# Minibinder variants against Hallella 5-formyltetrahydrofolate cyclo-ligase

The target is 5-formyltetrahydrofolate cyclo-ligase from Hallella.

Target sequence: MSDIHSLKQQLRQVIRQRKQQYSLEQRQAWSQEIEQALLDHPRLQAARVVMLYYALPDEVDTRQLADTLLKEGKTVILPKCVDKQHIEPRQYTGPDDLAEGIYHLLEPVGKPYDALGSIELIIVPGMSFDSKGHRLGRGRGYYDRFLAQVPQAYKIGVCFDFQRVEQVPVDDNDRVMDEVICNKTL

Starting binder sequence: SEPAARLMRLMARLRKVRRKLRRLKQEGAPGAAILKTAKKELRVQALVVKGWDAFEEDMERKEEEELQ

Here is the predicted structure of the unmutated complex.
């Protein structure tokens, strides 16, 4: 148990060090490539209700994808962190559904979305992923708790290729992605 | 903290540049003005990413200290 926690912390440190090796310009180009791969994904094309995330500065930037899906007529859901342990789904209908939160980061403030069983696909961020779909988060358990409530949703993990590893340390509470998408261009 | 305060200032600066860029595009400003502001956005965004890295390292250190 404590060994898994230490291994996760060590892996997070490795990933943070790798992030420093790549320029913003490179990561922006990779984000555009990943967004295009998501737009071309048959499950995303077919889904009516999709959940994304609102990208932190060091994540794959999915903000253009959210607006594109909204223009296509999809119901777009974003996660609001409501305390140190939980996210709540909020419907996103445009920039008025974003507000400044802590540290001037934009957070979703749209209408609560209660129909969890209708979420068909969820795009999930992470610090790292392996080829079996195991995910390393930032250590707060937000997505592991939320994903337990939406077992029907197809789960696509997204990260930069440098965030992929051979094996992510796992414990009994970790949720597994159905698929992981990263940039193919290095 | 100092990393948190720096991140807040950089995020505020990024938001201001992004609002200016949107306004210039909506008003049909000359392409040179749009390009100049877009380059500024990229420079400020690079600073934000570095500030985010420093902020995360500071938060991780503080969490480790609390566990002792």
């Amino acid at each position: 148990m404590s060994d898994i926690h230490s291994l996760k912390q060590q892996l997070r440190q490795v990933i943070r060090q790798r992030k420093q090796q790549y320029s913003l310009e490179q990561r922006q180009a990779w984000s555009q490539e990943i967004e295009q791969a998501l737009l071309d994904h048959p499950r995303l094309q077919a889904a009516r209700v999709v959940m994304l995330y609102y990208a932190l500065p060091d994540e794959v930037d999915t903000r253009q994808l959210a607006d594109t899906l909204l223009k296509e007529g999809k119901t777009v859901i974003l996660p609001k962190c409501v305390d140190k342990q939980h996210i709540e789904p909020r419907q996103y209908t445009g920039p008025d559904d974003l507000a400044e939160g802590i540290y001037h980061l934009l957070e979703p403030v749209g209408k609560p979305y209660d129909a969890l069983g209708s979420i068909e696909l969820i795009i999930v961020p992470g610090m790292s992923f392996d080829s079996k779909g195991h995910r390393l988060g930032r250590g707060r358990g937000y997505y592991d708790r939320f994903l337990a409530q939406v077992p029907q949703a197809y789960k696509i993990g997204v990260c930069f290729d440098f965030q992929r590893v051979e094996q992510v340390p796992v414990d009994d509470n970790d949720r597994v992605m159905d698929e992981v998408i990263c940039n193919k261009t290095l | 903290s100092e990393p948190a305060a720096r991140l807040m200032r950089l995020m505020a600066r990024l938001r201001k540049v992004r609002r200016k860029l949107r306004r210039l595009k909506q008003e049909g400003a000359p392409g040179a003005a749009i390009l100049k502001t877009a380059k500024k956005e990229l420079r400020v965004q690079a600073l934000v990413v570095k500030g985010w890295d420093a902020f995360e390292e500071d938060m991780e250190r503080k969490e480790e200290e609390e566990l002792q």

All structures and binding outcomes here are computed predictions, not experimental measurements.

## Round 1: W52H

W52, on the binder's second helix, rests against target L56, P57, D58 and L105 and hydrogen-bonds to D58. With histidine there, the variant comes out far behind the starting design in the prediction.

No reliable binding pose emerges. The smaller, more polar ring probably suits this largely hydrophobic patch poorly. The starting design remains the current lead.

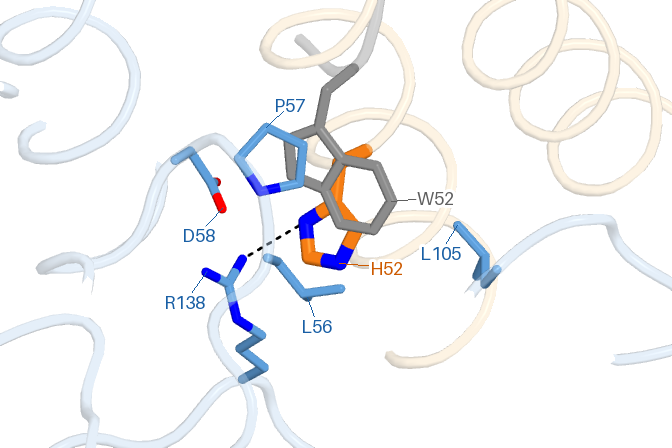
W52H beside target L56, P57, D58, L105 and R138, with the old side chain in gray, the new one in orange and target residues in blue. Throughout, dashed lines are the polar contacts of just the one model drawn; the text follows the consensus of the predictions, so the two can differ.

## Round 2: V48A

This mutation trims a second-helix valine that touches target P57. Predicted affinity increases, and the variant becomes the current lead.

A48 still touches P57, and binder L7, M11 and L42 gain contacts with target Y103, P57 and E25, respectively. Binder A4 leaves target Y103, M11 leaves target H104, and W52 loses its hydrogen bond. The shorter side chain may let both helices settle more comfortably around the proline.

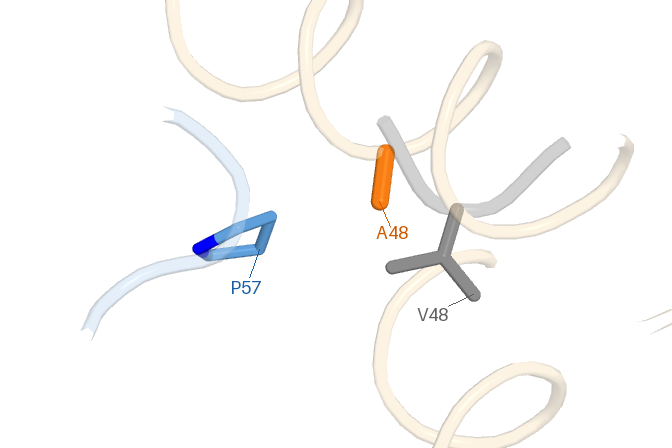
V48A next to target P57.

## Round 3: A46T

Binder A46, also on the second helix, lies against target L24. Threonine makes the modelled interaction much weaker than the current lead's.

The binder can no longer be placed with confidence. A plausible reason is that the space beside L24 fits a methyl group but not a branched, partly polar side chain.

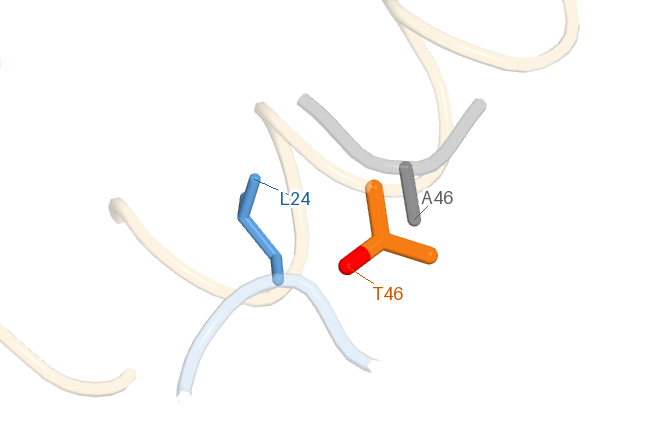
A46T next to target L24.

## Round 4: R18A/D53Y/E60Q

On the first helix, R18 sits near the like-charged target R63. On the second, D53 forms salt bridges with target R16 and K19 while lying near D58, and E60 pairs with target R16 and touches Q9. Replacing all three sharply decreases predicted affinity.

A18 has no lasting contact, and Q60 only grazes Q9 and R16. Y53 lies against target K19, Q20 and D58 and hydrogen-bonds to the K19 backbone. Losing the salt bridges probably outweighs these contacts and any relief from repulsion, though the mutations' effects cannot be separated.

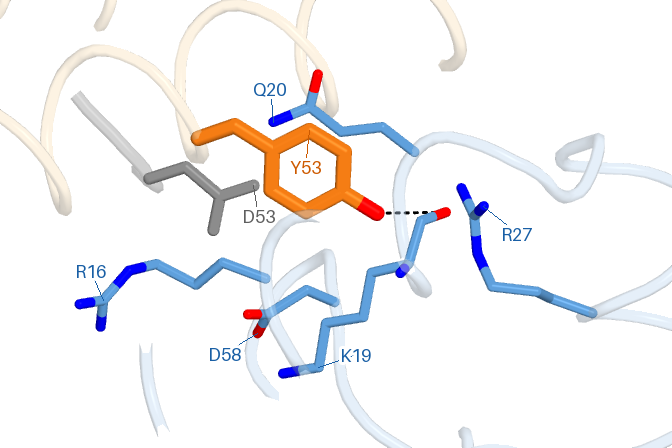
D53Y among target R16, K19, Q20, R27 and D58.

## Round 5: R18H/A33E/A48V

Binder R18 neighbours target R63, second-helix A33 has no consistent target contact, and A48, here returned to valine, touches target P57. The combination falls far behind the current lead in the prediction.

It yields no dependable pose. Valine is the less favorable residue in round 2 and may contribute, but the starting design docks with it, so the other mutations probably matter too.

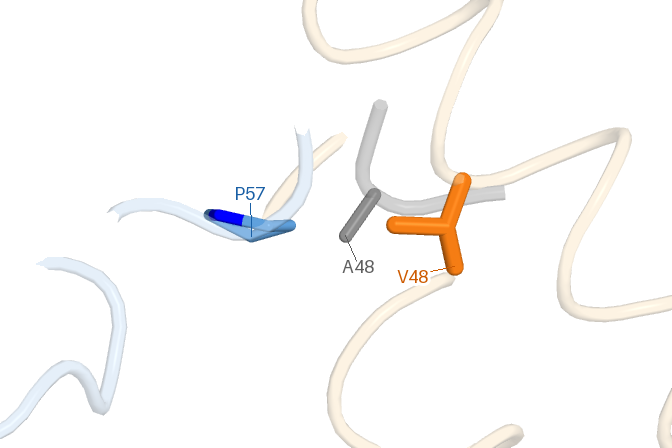
A48V next to target P57.

## Round 6: E41M/V49E/E60D

Along the second helix, E41 brushes target Q28 and R63, V49 sits against target K19, P57 and D58, and E60 touches target Q9 and pairs with R16. The modelled interaction gets far weaker with these three mutations.

The binder's placement becomes uncertain. V49E is a reasonable suspect, since it puts a carboxylate beside target D58, but it is not tested alone.

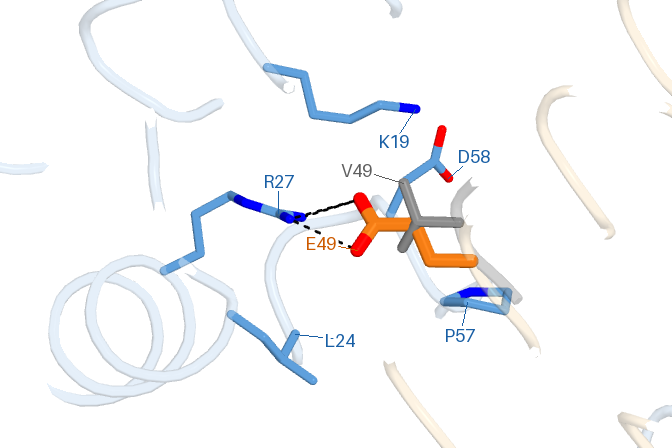
V49E among target K19, L24, R27, P57 and D58.

## Round 7: R18W/W52H/D53E

In the current lead, R18 is close to target R63, W52 contacts target L56, Y103 and L105, and D53 bridges to target R16 and K19. Predicted affinity decreases steeply when all three change.

There is no trustworthy complex to inspect. W52H alone has a similar effect in round 1 and may be sufficient here, so little can be inferred about the other two mutations.

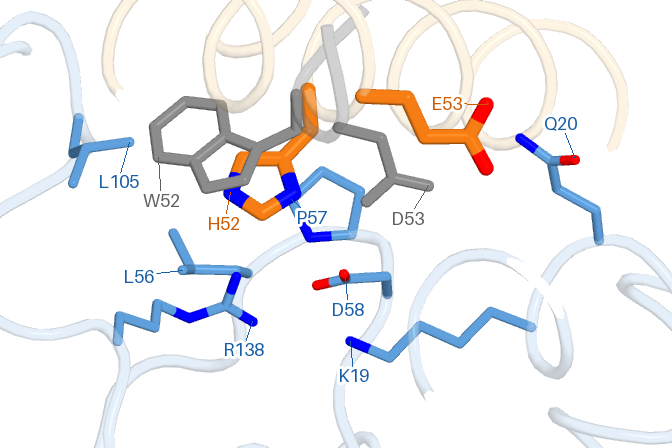
W52H and D53E with target K19, Q20, L56, P57, D58, L105 and R138.

## Round 8: Q45Y/E57W/E60S

Second-helix Q45 touches target L24 and P57 and hydrogen-bonds to the P57 backbone. Farther along, E57 hydrogen-bonds to target Q13 and touches R16, the salt-bridge partner of binder E60. In the prediction, this variant trails the current lead by a wide margin.

No convincing pose is found. Removing several polar interactions while adding bulky rings could explain this, without singling out any one mutation.

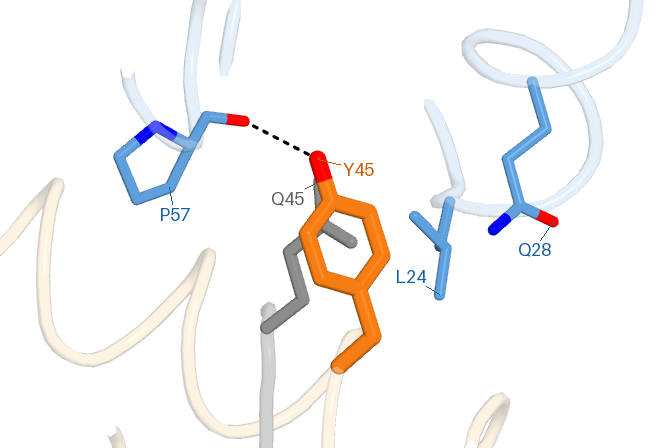
Q45Y with target L24, Q28 and P57.

## Round 9: A12R

A12, on the binder's first helix, lies against target H104. Arginine here greatly weakens the modelled interaction.

R12 forms a salt bridge with target E100 in place of the H104 contact, while binder L7 and M8 lose target Y103 and Q45 loses its packing against target P57. The long side chain seems to shift the binder, costing more in fit than the charge pair returns.

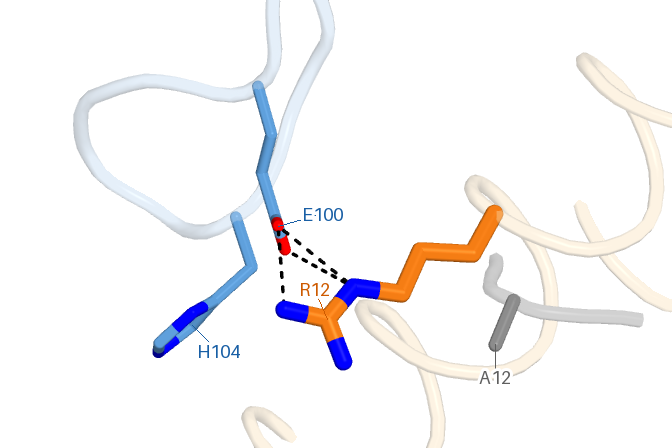
A12R with target E100 and H104.

## Round 10: Q45F

Phenylalanine replaces binder Q45, which contacts target L24 and P57 and hydrogen-bonds to the latter's backbone. The result is a large decrease in predicted affinity.

The binding geometry is left unresolved. Phenylalanine cannot make the hydrogen bond, and its rigid ring may fit poorly, which suggests that Q45Y also contributes to the outcome of round 8.

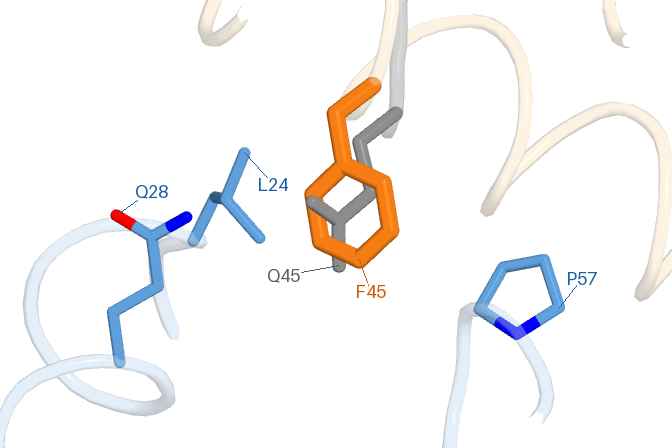
Q45F with target L24, Q28 and P57.

## Round 11: F55V

Second-helix F55 leans on target Y103. The valine variant comes out far behind the current lead in the prediction.

It has no well-defined position on the target. Valine is hydrophobic but probably too short to replace the contact between aromatic rings, and its branching is less favorable in a helix.

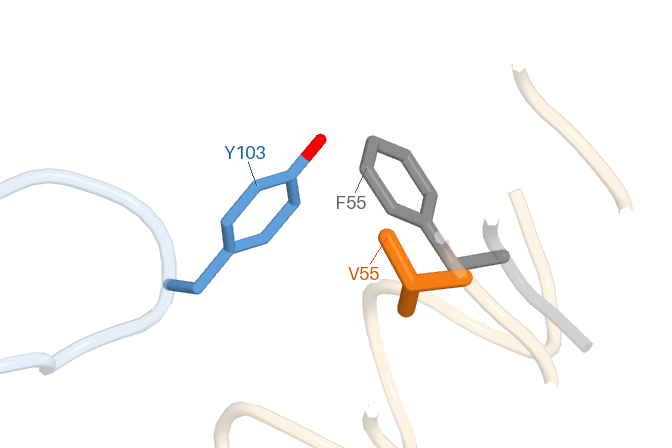
F55V next to target Y103.

## Round 12: L42S/Q45A/L67A

Three second-helix side chains shrink: L42, which contacts target L24, E25 and Q28; Q45, which engages target L24 and P57; and L67, which skims target H5. The modelled interaction becomes much weaker.

No pose is reliable. Stripping the packing around target L24, together with the glutamine's hydrogen bond, is the likeliest cause, though each mutation's share is unknown.

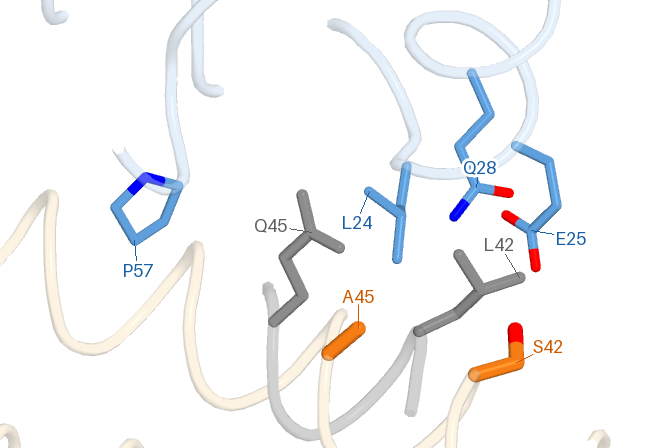
Q45A and L42S with target L24, E25, Q28 and P57.

## Round 13: E56W

E56, on the second helix, forms salt bridges with target R16 and R138. With tryptophan in its place, predicted affinity decreases sharply.

W56 lies against target R138 and R140, and binder Q45 loses its packing against target P57. Contact with a large ring apparently cannot replace a negative charge between two arginines.

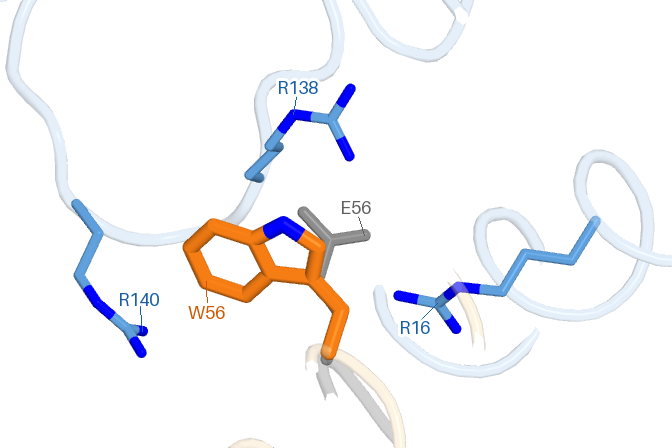
E56W with target R16, R138 and R140.

## Round 14: R15N

First-helix R15 touches target E100 and L106 and makes a salt bridge with E100. Asparagine puts the variant far ahead in the prediction, and the current lead now carries V48A/R15N.

N15 hydrogen-bonds to target E100 and to the backbone of H104. Binder R19 takes over the salt bridge, and M11 regains target H104. The short amide probably anchors the helix closely while the charge pairing survives one turn away.

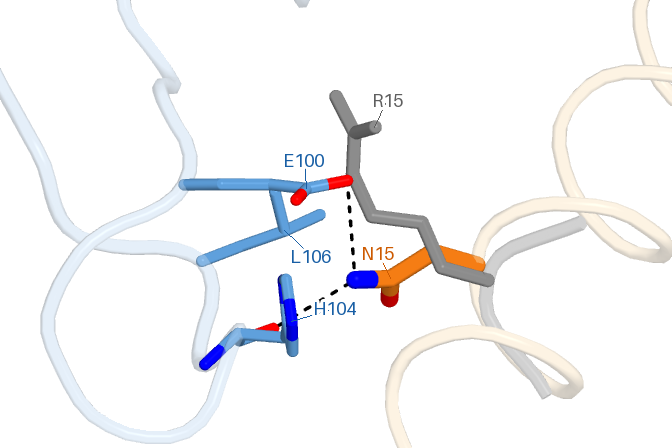
R15N with target E100, H104 and L106.

## Round 15: M8G/W52L/E64N

First-helix M8 contacts target Y103 and H104. On the second helix, W52 covers target L56, P57 and L105, and E64 only just reaches target M1, H5 and Q9. The modelled interaction gets stronger, and all three mutations join the current lead.

G8 makes little contact, L52 touches target L56, and N64 hydrogen-bonds to target Q9. Binder A4 and N15 gain target Y103 and L106, respectively, while E63 trades its salt bridge with target R140 for a hydrogen bond to H5. No single mutation can take the credit. Still, the contrast with W52H suggests that position 52 needs hydrophobic character more than an aromatic ring.

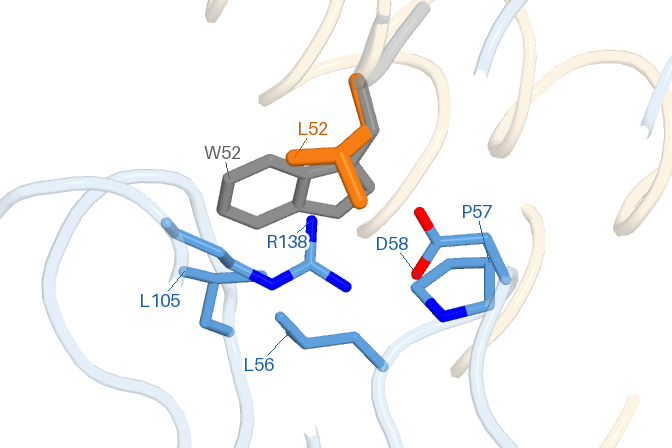
W52L with target L56, P57, D58, L105 and R138.

## Round 16: E56K

This mutation reverses the charge of binder E56, the partner of target R16 and R138. Predicted affinity decreases relative to the current lead.

K56 finds a salt bridge with target D58 but lies against the like-charged R138. Binder R22 gains a salt bridge with target D67, while E57 loses target Q13. The new charge pairs may partly offset the lost ones but, as with E56W, the site appears to prefer an acid.

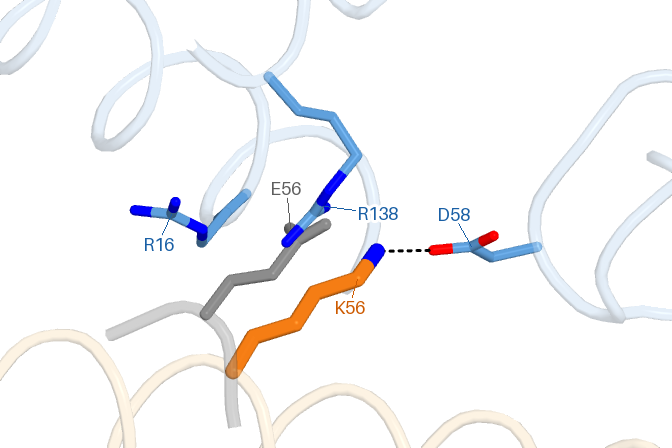
E56K with target R16, D58 and R138.

## Round 17: L67R

L67, near the end of the binder's second helix, has only glancing contact with target H5. Arginine leaves predicted affinity essentially unchanged, and the mutation is not kept.

R67 forms a salt bridge with target D3 and rests against H5. These contacts bring no clear gain, perhaps because water competes for them at the edge of the interface.

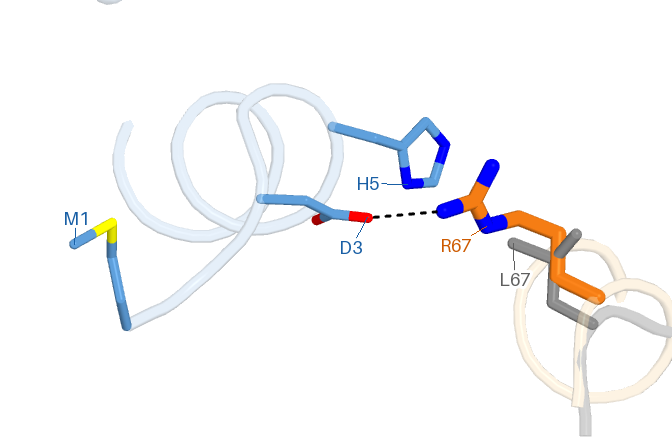
L67R with target M1, D3 and H5.

## Overall best: M8G/R15N/V48A/W52L/E64N

The lead from round 15 is the best of the series. It comes out far ahead of the starting design in the prediction, with a confidently modelled interface.

Final binder sequence: SEPAARLGRLMARLNKVRRKLRRLKQEGAPGAAILKTAKKELRVQALAVKGLDAFEEDMERKENEELQ

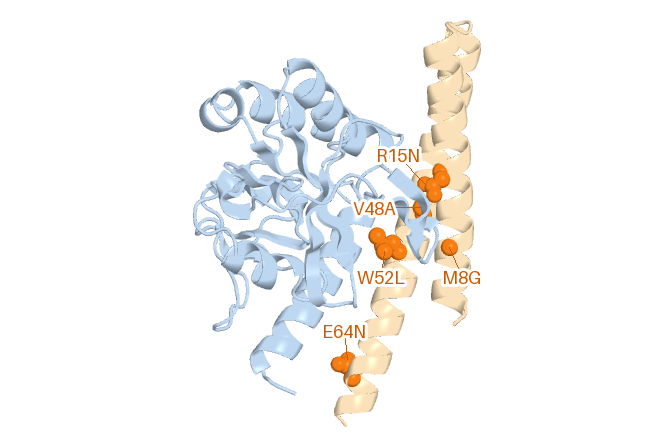
The whole final complex, with the target in pale blue, the binder in pale orange and side chains that differ from the start as orange spheres.

## What this target wants from a binder

The predictions favor a close-fitting nonpolar centre. Binder M11, A48 and V49 surround target P57, L52 meets target L56, and F55 meets target Y103. Alanine is preferred to the larger residues tried at positions 12, 46 and 48. Beside target L24, the favored arrangement keeps binder L42 and Q45.

Amides that reach the target backbone also do well: N15 to target H104, and Q45 to target P57. Facing the target's basic R16, K19 and R138, the predictions favor acids, most clearly E56, with D53 and E60 supported only by combined mutations.

The changes to avoid are histidine at binder position 52, an aromatic ring at 45, valine at 55, loss of the acid at 56 and possibly an acid at 49. A new salt bridge alone is not enough: those made by binder R12, K56 and R67 all come without a gain in predicted affinity.